# Side-chain edits in a minibinder designed against UDP-glucuronic acid decarboxylase 1

The target is UDP-glucuronic acid decarboxylase 1.

Target sequence: MAATSGFVPKEIIAIPPDGLKPAKKRILVTGGGGFIGSHMIDFLMQLGHEVICMDNFFCGDKANIARWLGNPRFELVRHDVTQEVICLLTIYHLACPASPVHYQHNAIKTLKTNVIGTLNMCGIAKRTGARLLLASTSEVYGDPEEHPQKETYLGNVNCIGTRSCYDEGRWGKRAAEALCMDYHRQHGVDVRIARIFNTYGPRMMFHDGRVVSNFLVQALRGDKITVYGDGTQTRSFCFVSDLVLGLYRLMECETTIGPVNLGNQNEFTVGQLANMVRDLAAVTEEGPKLEIEYRTLPQDDPRRRQPDITQAQKHLNGWEAKIPLKEGLEVTYRDFKKRAEGDESALYCLHQKEARELCD

Starting binder sequence: SSPAERAAAIDAEFLRFASGDGDDGDDVDSFNPEAKEIVSLPPDEAIAAFKETDNDDDPDVQRAVKIVFRRFGSPQALVDAFRRFGER

Modelled complex:
């Protein structure tokens, strides 16, 4: 094994474009220990900013930010929302429970994080004059009847299935958008709203219920890759480094406050994804191709969402998702494999928060 | 879509959430003491209790919070209450 396997935390995926040299700022990142947040921190630290990570590590992982601990420009605040910071210029509000499993277990905590957390960040932004970016979600579109979704699409309010279409996290993000806009209109808070579509990459949770993580975990276990339905349904996937660039450009944008869709317009069938993961695992493990097993599609099959990115292209210097799925999967596979070598039981259980055991 | 149309879509989704807890009825008398206290609070104090509770995973507390939120009568009234709370 290469010497770099023990230092996967030194590999930074979200790299600022060459020549980008902004003036130094003090930046707050909520949810900075999480999947997207930790890559945002990597990006901002490389630009020379002072960065404050605020995370209670309910969903985050301290390993994701370990490389910055001890850096004089980096501060970790374990408090969830209450520390007053006097000299902020920007706030990336990225804290959010990310998976249906969290909704099932604690809908009230999910709602509290989205609404109260946003309210507190709006208050800080008002007091300090900081620009606030809200990480909203494509879930606000519901189960859309038109594709791709434009930011003007109101969502399908009739998408209530008996089990999976309605949750407090989705409402929480819709309320968070409304609160941000109310503070903007009534108090002049400088806001940006990003609607984030399916994102994948290093540091995503093994058991978040998404097809990419499910297939990668199955491949690492040596199990059959399970495809629900006939595999012709499509999904789009945005690699996390492309997303982080989009979030940065939206924060720096002077021509729109959003909401702006950030996601990949290109779609792949679930069957294509399964084949890619199977082939990747066979090459990487130098072994036989895993079997792909087809199963009956669940009644509440996940919604197809595909962003229209016209606004991102127009306002964010031609932004689009550029990392090909094959390359992104290779990077993500290596990350999953490295993390599993540290704790193989993680491949077989839903204890996504085990790393927080050592927080104190 | 206009801001008003987005607000209406949010209101409709929230109204279905807030009104959809029909299987708990009004069996407040069976709640544990914290949940009974929450349902007894005036609206603005109930928002504060929602913020402060450490028992987010308690089923009685979860039901109590939904009952209190329903009492605001509309999703916009609840959002307005959150905004007023934040302005304090």
């Amino acid at each position: 094994m290469a010497a770099t396997s023990g230092f996967v935390p030194k590999e930074i995926i979200a790299i600022p474009p060459d020549g980008l040299k902004p003036a130094k700022k003090r930046i707050l990142v909520t949810g900075g220990g999480g999947f997207i947040g930790s890559h945002m921190i990597d990006f901002l630290m490389q630009l020379g900013h002072e960065v404050i990570c605020m995370d209670n590590f309910f969903c985050g992982d301290k390993a994701n930010i370990a490389r910055w601990l001890g850096n004089p420009r980096f501060e970790l605040v374990r408090h969830d929302v209450t520390q007053e910071v006097i000299c902020l210029l920007t706030i990336y509000h990225l804290a959010c429970p990310a998976s249906p499993v969290h909704y099932q277990h604690n809908a009230i905590k999910t709602l509290k994080t989205n609404v109260i957390g946003t309210l507190n960040m709006c208050g800080i932004a008002k007091r300090t004059g900081a620009r606030l970016l809200l990480a909203s979600t494509s879930e606000v579109y519901g189960d859309p009847e038109e594709h791709p979704q434009k930011e003007t699409y109101l969502g399908n309010v009739n998408c209530i299935g008996t089990r999976s279409c309605y949750d407090e996290g989705r409402w929480g993000k819709r309320a968070a958008e409304a609160l941000c806009m109310d503070y903007h209109r009534q108090h002049g808070v400088d806001v940006r709203i990003a609607r984030i579509f399916n994102t994948y990459g290093p540091r995503m949770m093994f058991h978040d219920g998404r097809v990419v993580s499910n297939f990668l975990v199955q491949a690492l276990r040596g199990d059959k890759i399970t495809v629900y339905g006939d595999g012709t349904q499509t999904r789009s996937f945005c690699f996390v480094s492309d997303l982080v660039l989009g979030l940065y450009r939206l924060m720096e944008c002077e021509t729109t406050i959003g909401p702006v869709n950030l996601g990949n317009q290109n779609e792949f069938t679930v069957g294509q994804l399964a084949n890619m993961v199977r082939d990747l695992a066979a090459v990487t493990e130098e072994g036989p191709k895993l079997e792909i097993e087809y199963r009956t599609l669940p009644q509440d099959d996940p919604r197809r969402r595909q962003p229209d990115i016209t606004q991102a292209q127009k306002h964010l210097n031609g932004w689009e998702a550029k990392i090909p799925l094959k390359e992104g999967l290779e990077v993500t596979y290596r990350d999953f494999k490295k993390r599993a070598e540290g704790d193989e039981s993680a491949l077989y259980c839903l204890h996504q928060k085990e790393a927080r055991e050592l927080c104190d | 879509s206009s801001p008003a149309e987005r607000a209406a879509a949010i209101d409709a989704e929230f109204l279905r959430f807030a009104s959809g807890d029909g299987d708990d009825g009004d069996d407040v008398d069976s709640f544990n003491p914290e949940a009974k206290e929450i349902v007894s609070l005036p609206p603005d104090e109930a928002i504060a209790a929602f913020k402060e509770t450490d028992n987010d995973d308690d089923p009685d507390v979860q039901r109590a919070v939904k009952i209190v939120f329903r009492r605001f009568g509309s999703p916009q009234a609840l959002v307005d209450a959150f905004r007023r709370f934040g302005e304090r």

All structures and outcomes described here are computational predictions, and none has been tested by experiment.

## Step 1: F14H

F14H replaces Phe14, in binder helix 1, with a smaller, more polar ring. The incumbent, at this point the starting design, has no reliably modelled position on the target, so Phe14 has no assignable contacts. The variant is predicted to bind less tightly than the incumbent and is set aside. Its placement is also uncertain, leaving the decline unexplained.

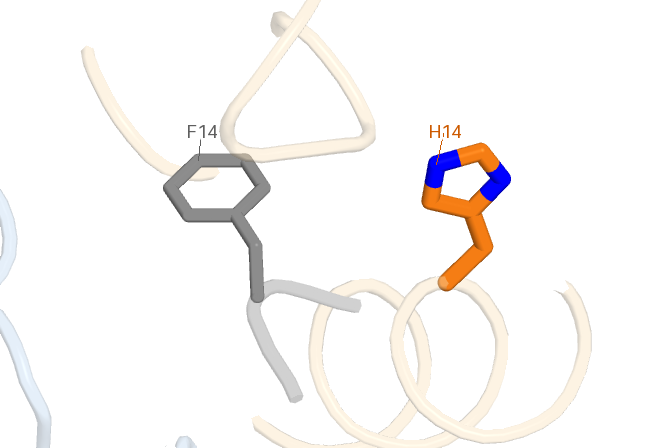
F14H is shown with the old binder overlaid on the new pose, the old side chain gray and the new one orange; target residues, otherwise blue, are too distant to appear. Throughout, dashed lines are the polar contacts of just the one model drawn; the description keeps to bonds found in a majority of the models.

## Step 2: D56E and F69Y

D56E lengthens an acidic side chain in a binder loop, while F69Y adds a hydroxyl to a ring in helix 4. Neither original residue has a known partner. In the prediction, the pair seems to hurt binding, and it is dropped. No dependable pose emerges, and the effects of the two edits cannot be separated.

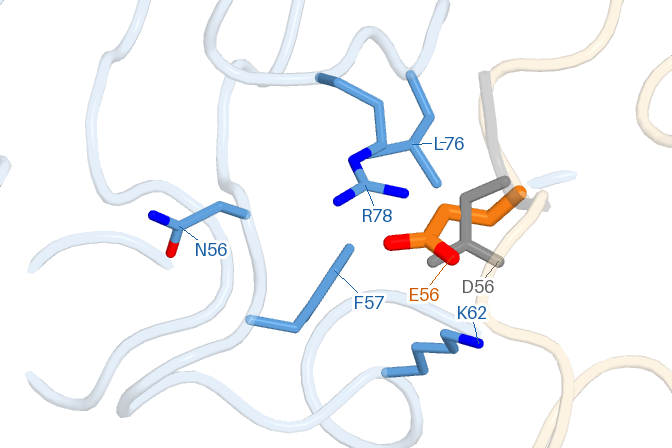
D56E is shown near target Asn56, Phe57, Lys62, Leu76 and Arg78, with the old binder overlaid on the new pose.

## Step 3: F50R

F50R puts a positive charge in binder helix 3 in place of Phe50, whose contacts are undefined. With F50R in place, predicted binding falls, and the incumbent stands. Arg50 cannot be located against the target either, though losing a hydrophobic ring is a plausible cost.

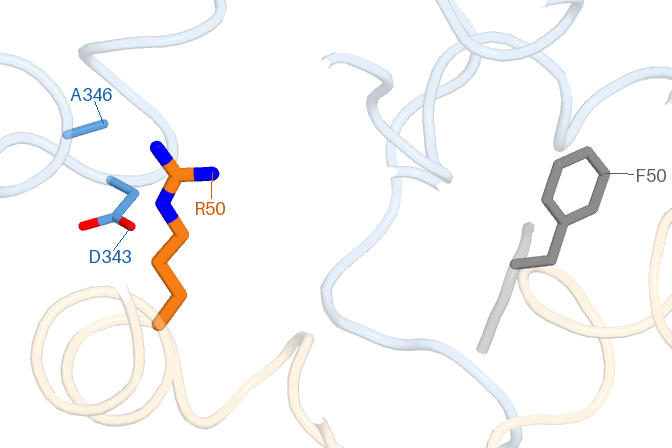
F50R is shown near target Asp343 and Ala346, with the old binder overlaid on the new pose.

## Step 4: F50E

F50E gives the same binder position, still without known contacts, a negative charge. With this edit applied, binding is expected to be reduced, so Phe50 stays. The pose remains unresolved. Since both charges do worse than phenylalanine, the position may need a largely nonpolar side chain.

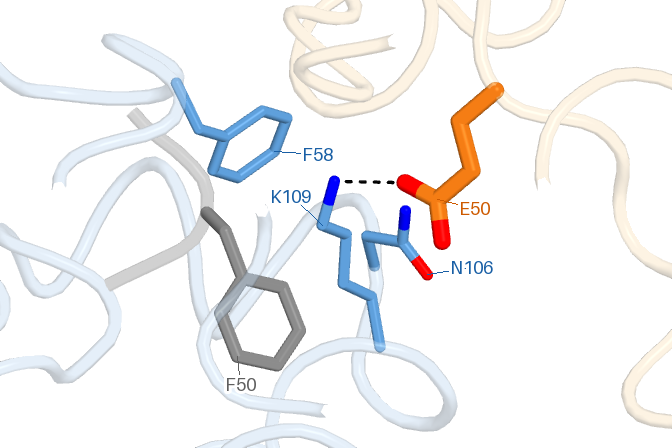
F50E is shown near target Phe58, Asn106 and Lys109, with the old binder overlaid on the new pose.

## Step 5: F17W and F50W

F17W and F50W enlarge aromatic residues in binder helices 1 and 3, neither with established contacts. The resulting complex is predicted to hold together far more tightly, and the variant becomes the incumbent.

The binder now adopts a well-defined pose. Its Trp17 rests against target Ile108 and Tyr166 and hydrogen-bonds to Asp167. Its Trp50 lies against target Ile108, Leu111 and Lys112, with a backbone hydrogen bond to that lysine. Tryptophan offers a broader nonpolar face than phenylalanine, plus a ring NH that can donate a hydrogen bond. The two rings probably anchor the binder around target Ile108, although neither edit can be credited alone.

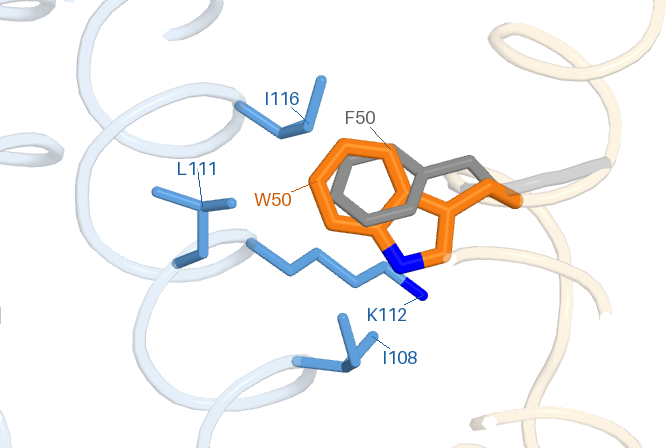
F50W is shown with target Ile108, Leu111, Lys112 and Ile116.

## Step 6: I10Y and E13Y

I10Y and E13Y alter successive turns of binder helix 1, where Ile10 touches target Val157 and Glu13 touches target Cys159. As modelled, the pair seems to hurt binding severely and is not kept. The binder no longer has a settled position. Two bulky rings may crowd this target loop, or the loss of the acidic group may matter.

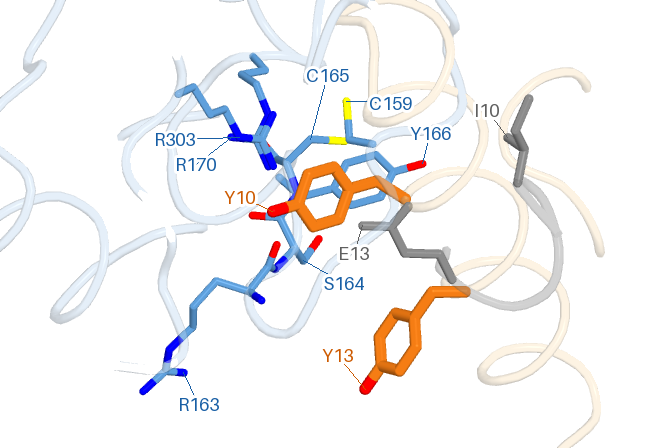
I10Y and E13Y are overlaid on the earlier pose, near target residues including Cys159, Arg163, Tyr166 and Arg170.

## Step 7: W17F and W50L

W17F and W50L shrink the two binder tryptophans that share target Ile108 and separately reach Tyr166, Asp167, Leu111 and Lys112. With both edits in place, predicted binding falls sharply, so the tryptophans remain. The variant cannot be placed with confidence. Both replacements offer less surface, and Phe17 has no side-chain hydrogen-bond donor. This supports the importance of at least one tryptophan without showing which.

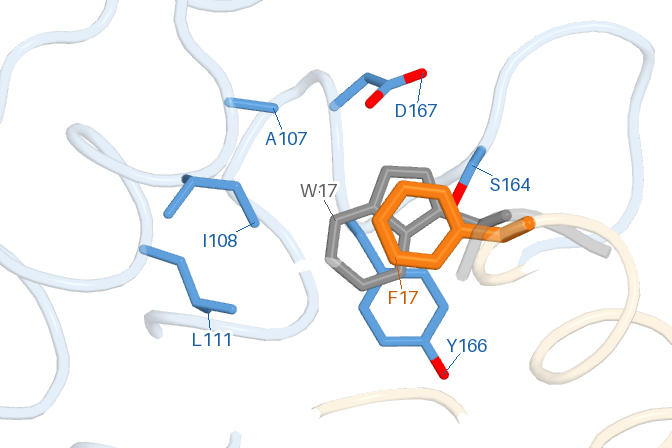
W17F is overlaid on the earlier pose, near target residues including Ile108, Leu111, Tyr166 and Asp167.

## Step 8: F69L

F69L removes the ring of Phe69, in binder helix 4, which meets target Ile108 and Leu111. With F69L applied, binding is expected to be greatly reduced, and the edit is discarded. The pose becomes uncertain. Leucine is also hydrophobic, so the size and flat shape of phenylalanine probably matter. Step 2 is compatible with a preference for the unmodified ring, though tyrosine was tried there alongside another edit.

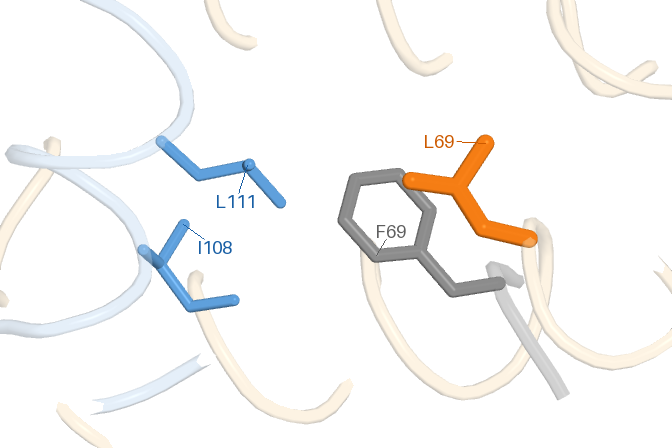
F69L is overlaid on the earlier pose beside target Ile108 and Leu111.

## Step 9: R83Y

R83Y replaces Arg83, in binder helix 5, which lies against target Asp182. The variant is predicted to bind far less tightly than the incumbent and is set aside. No trustworthy contacts can be read for Tyr83. A flexible, positive side chain likely suits the neighbouring carboxylate better than a rigid, neutral ring does.

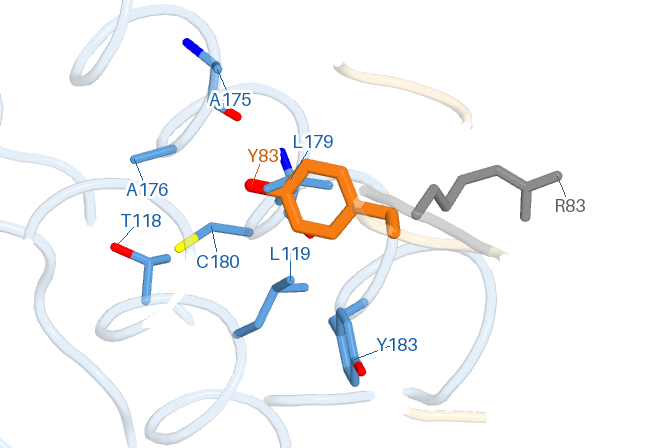
R83Y is overlaid on the earlier pose, near target residues including Leu119, Ala175, Leu179 and Tyr183.

## Step 10: D57T

D57T changes a binder loop aspartate that hydrogen-bonds to target Asn106. The edit seems to hurt computed binding badly, and Asp57 is retained. The variant has no clear docking position. Threonine can form hydrogen bonds, but its branched, neutral side chain may not reproduce the geometry of the carboxylate.

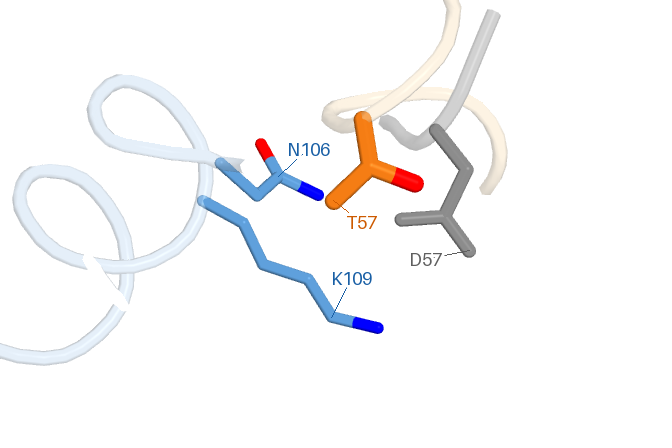
D57T is overlaid on the earlier pose beside target Asn106 and Lys109.

## Step 11: V65F

V65F enlarges Val65, in binder helix 4, which touches target Ile108. With V65F in place, predicted binding falls steeply, and the incumbent is unchanged. The pose is again ill defined. Binder Trp17, Trp50 and Phe69 already surround that isoleucine, so there is probably no room for another ring.

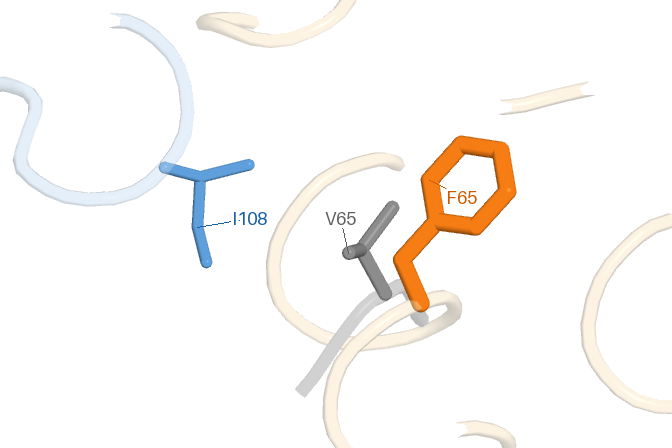
V65F is overlaid on the earlier pose beside target Ile108.

## Step 12: R6K

R6K exchanges one positive residue for another in binder helix 1, where Arg6 makes no persistent contact with the target. With R6K applied, binding is expected to be much weaker, so arginine stays. The variant lacks a reliable pose, and the contacts do not explain so large a loss.

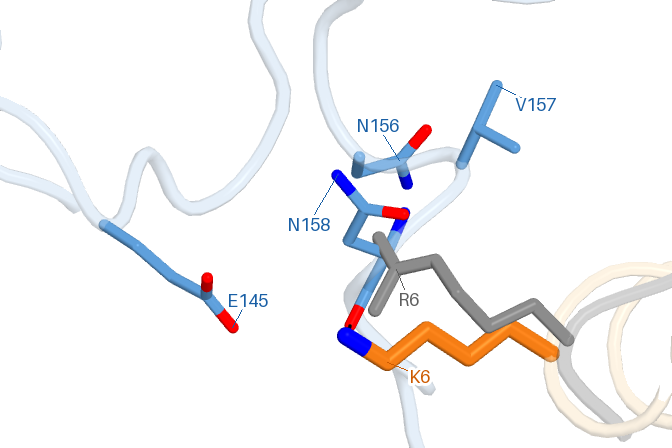
R6K is shown with target Glu145, Asn156, Val157 and Asn158.

## Step 13: K51L

K51L replaces Lys51, in binder helix 3, which touches target Ile116 and forms a backbone hydrogen bond with target Lys112. The complex with this variant is predicted to be tighter, and K51L joins the incumbent.

Leu51 keeps the contact with target Ile116 but not the hydrogen bond. Elsewhere, binder Arg6 and Ile10 now reach target Leu154, and binder Ala9 meets target Val157, while binder Gly86 loses its backbone hydrogen bond to target Tyr183. Leucine is plausibly a better partner for isoleucine, and it removes a positive charge near target Lys112. The distant changes suggest that the whole binder also shifts a little.

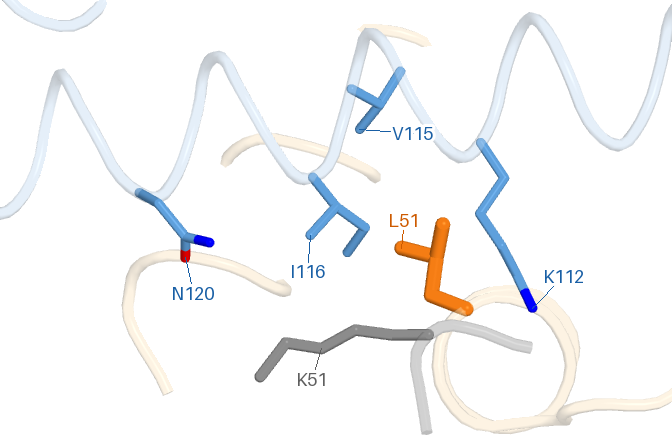
K51L is shown with target Lys112, Val115, Ile116 and Asn120.

## Step 14: P75F

P75F substitutes phenylalanine for Pro75, in binder helix 5, which touches target Trp171. In the prediction, the edit seems to help binding greatly, and it is carried forward.

Phe75 still meets target Trp171 and extends to Arg174 and Ala175. Binder Glu13 gains a salt bridge to target Arg174, and binder Arg83 comes against target Tyr183, while binder Ala9 parts from target Val157. The larger ring probably covers a stretch of target helix that proline cannot reach, and replacing proline may also let the backbone adjust.

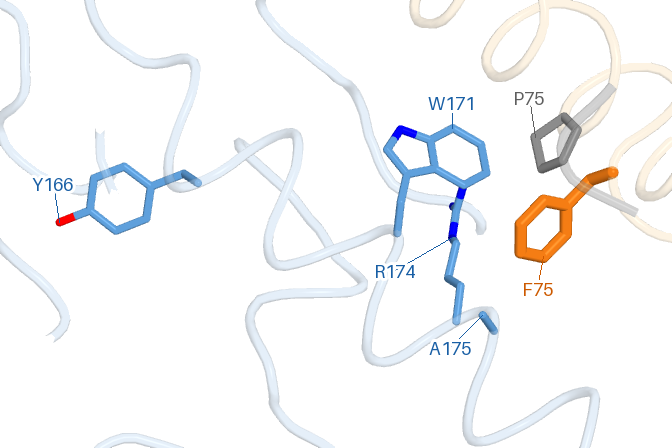
P75F is shown with target Tyr166, Trp171, Arg174 and Ala175.

## The design with F17W, F50W, K51L and P75F

The best design in the series carries these four edits. It has a confidently modelled interface and is predicted to bind far more tightly than the starting design.

Final binder sequence: SSPAERAAAIDAEFLRWASGDGDDGDDVDSFNPEAKEIVSLPPDEAIAAWLETDNDDDPDVQRAVKIVFRRFGSFQALVDAFRRFGER

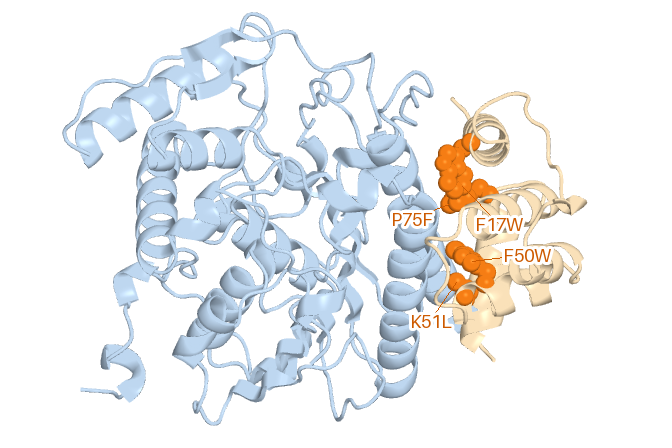
The whole final complex is shown with the target pale blue, the binder pale orange and the side chains from F17W, F50W, K51L and P75F as orange spheres.

## What the target wants from a binder

The predictions favor hydrophobic cover over two helical stretches of the target. The first, comprising Ile108, Leu111, Lys112 and Ile116, takes tryptophans at binder positions 17 and 50, supported as a pair, together with phenylalanine at 69, a compact valine at 65 and leucine at 51. The second, running from target Trp171 to Leu179, takes phenylalanine at binder position 75, with Val79 and Phe82 alongside. In the final model, binder Ile10, Phe14 and Trp17 also gather around target Trp171, and the hydrogen bond from Trp17 goes to target Glu168.

Around this core, the predictions favor complementary polar groups. Binder Glu13 pairs with target Arg170 and Arg174, binder Asp56 with target Lys112, binder Asp57 with target Asn106, and binder Arg83 with target Asp182.

On the binder, they disfavor charge at position 50, shrinking both tryptophans, leucine at 69, a ring at 65 and tyrosines at 10 and 13 together. They also disfavor trading the charged groups at 57 and 83 for threonine and tyrosine, respectively. Histidine at 14 and lysine at 6 are likewise predicted to weaken binding, for reasons the contacts leave open.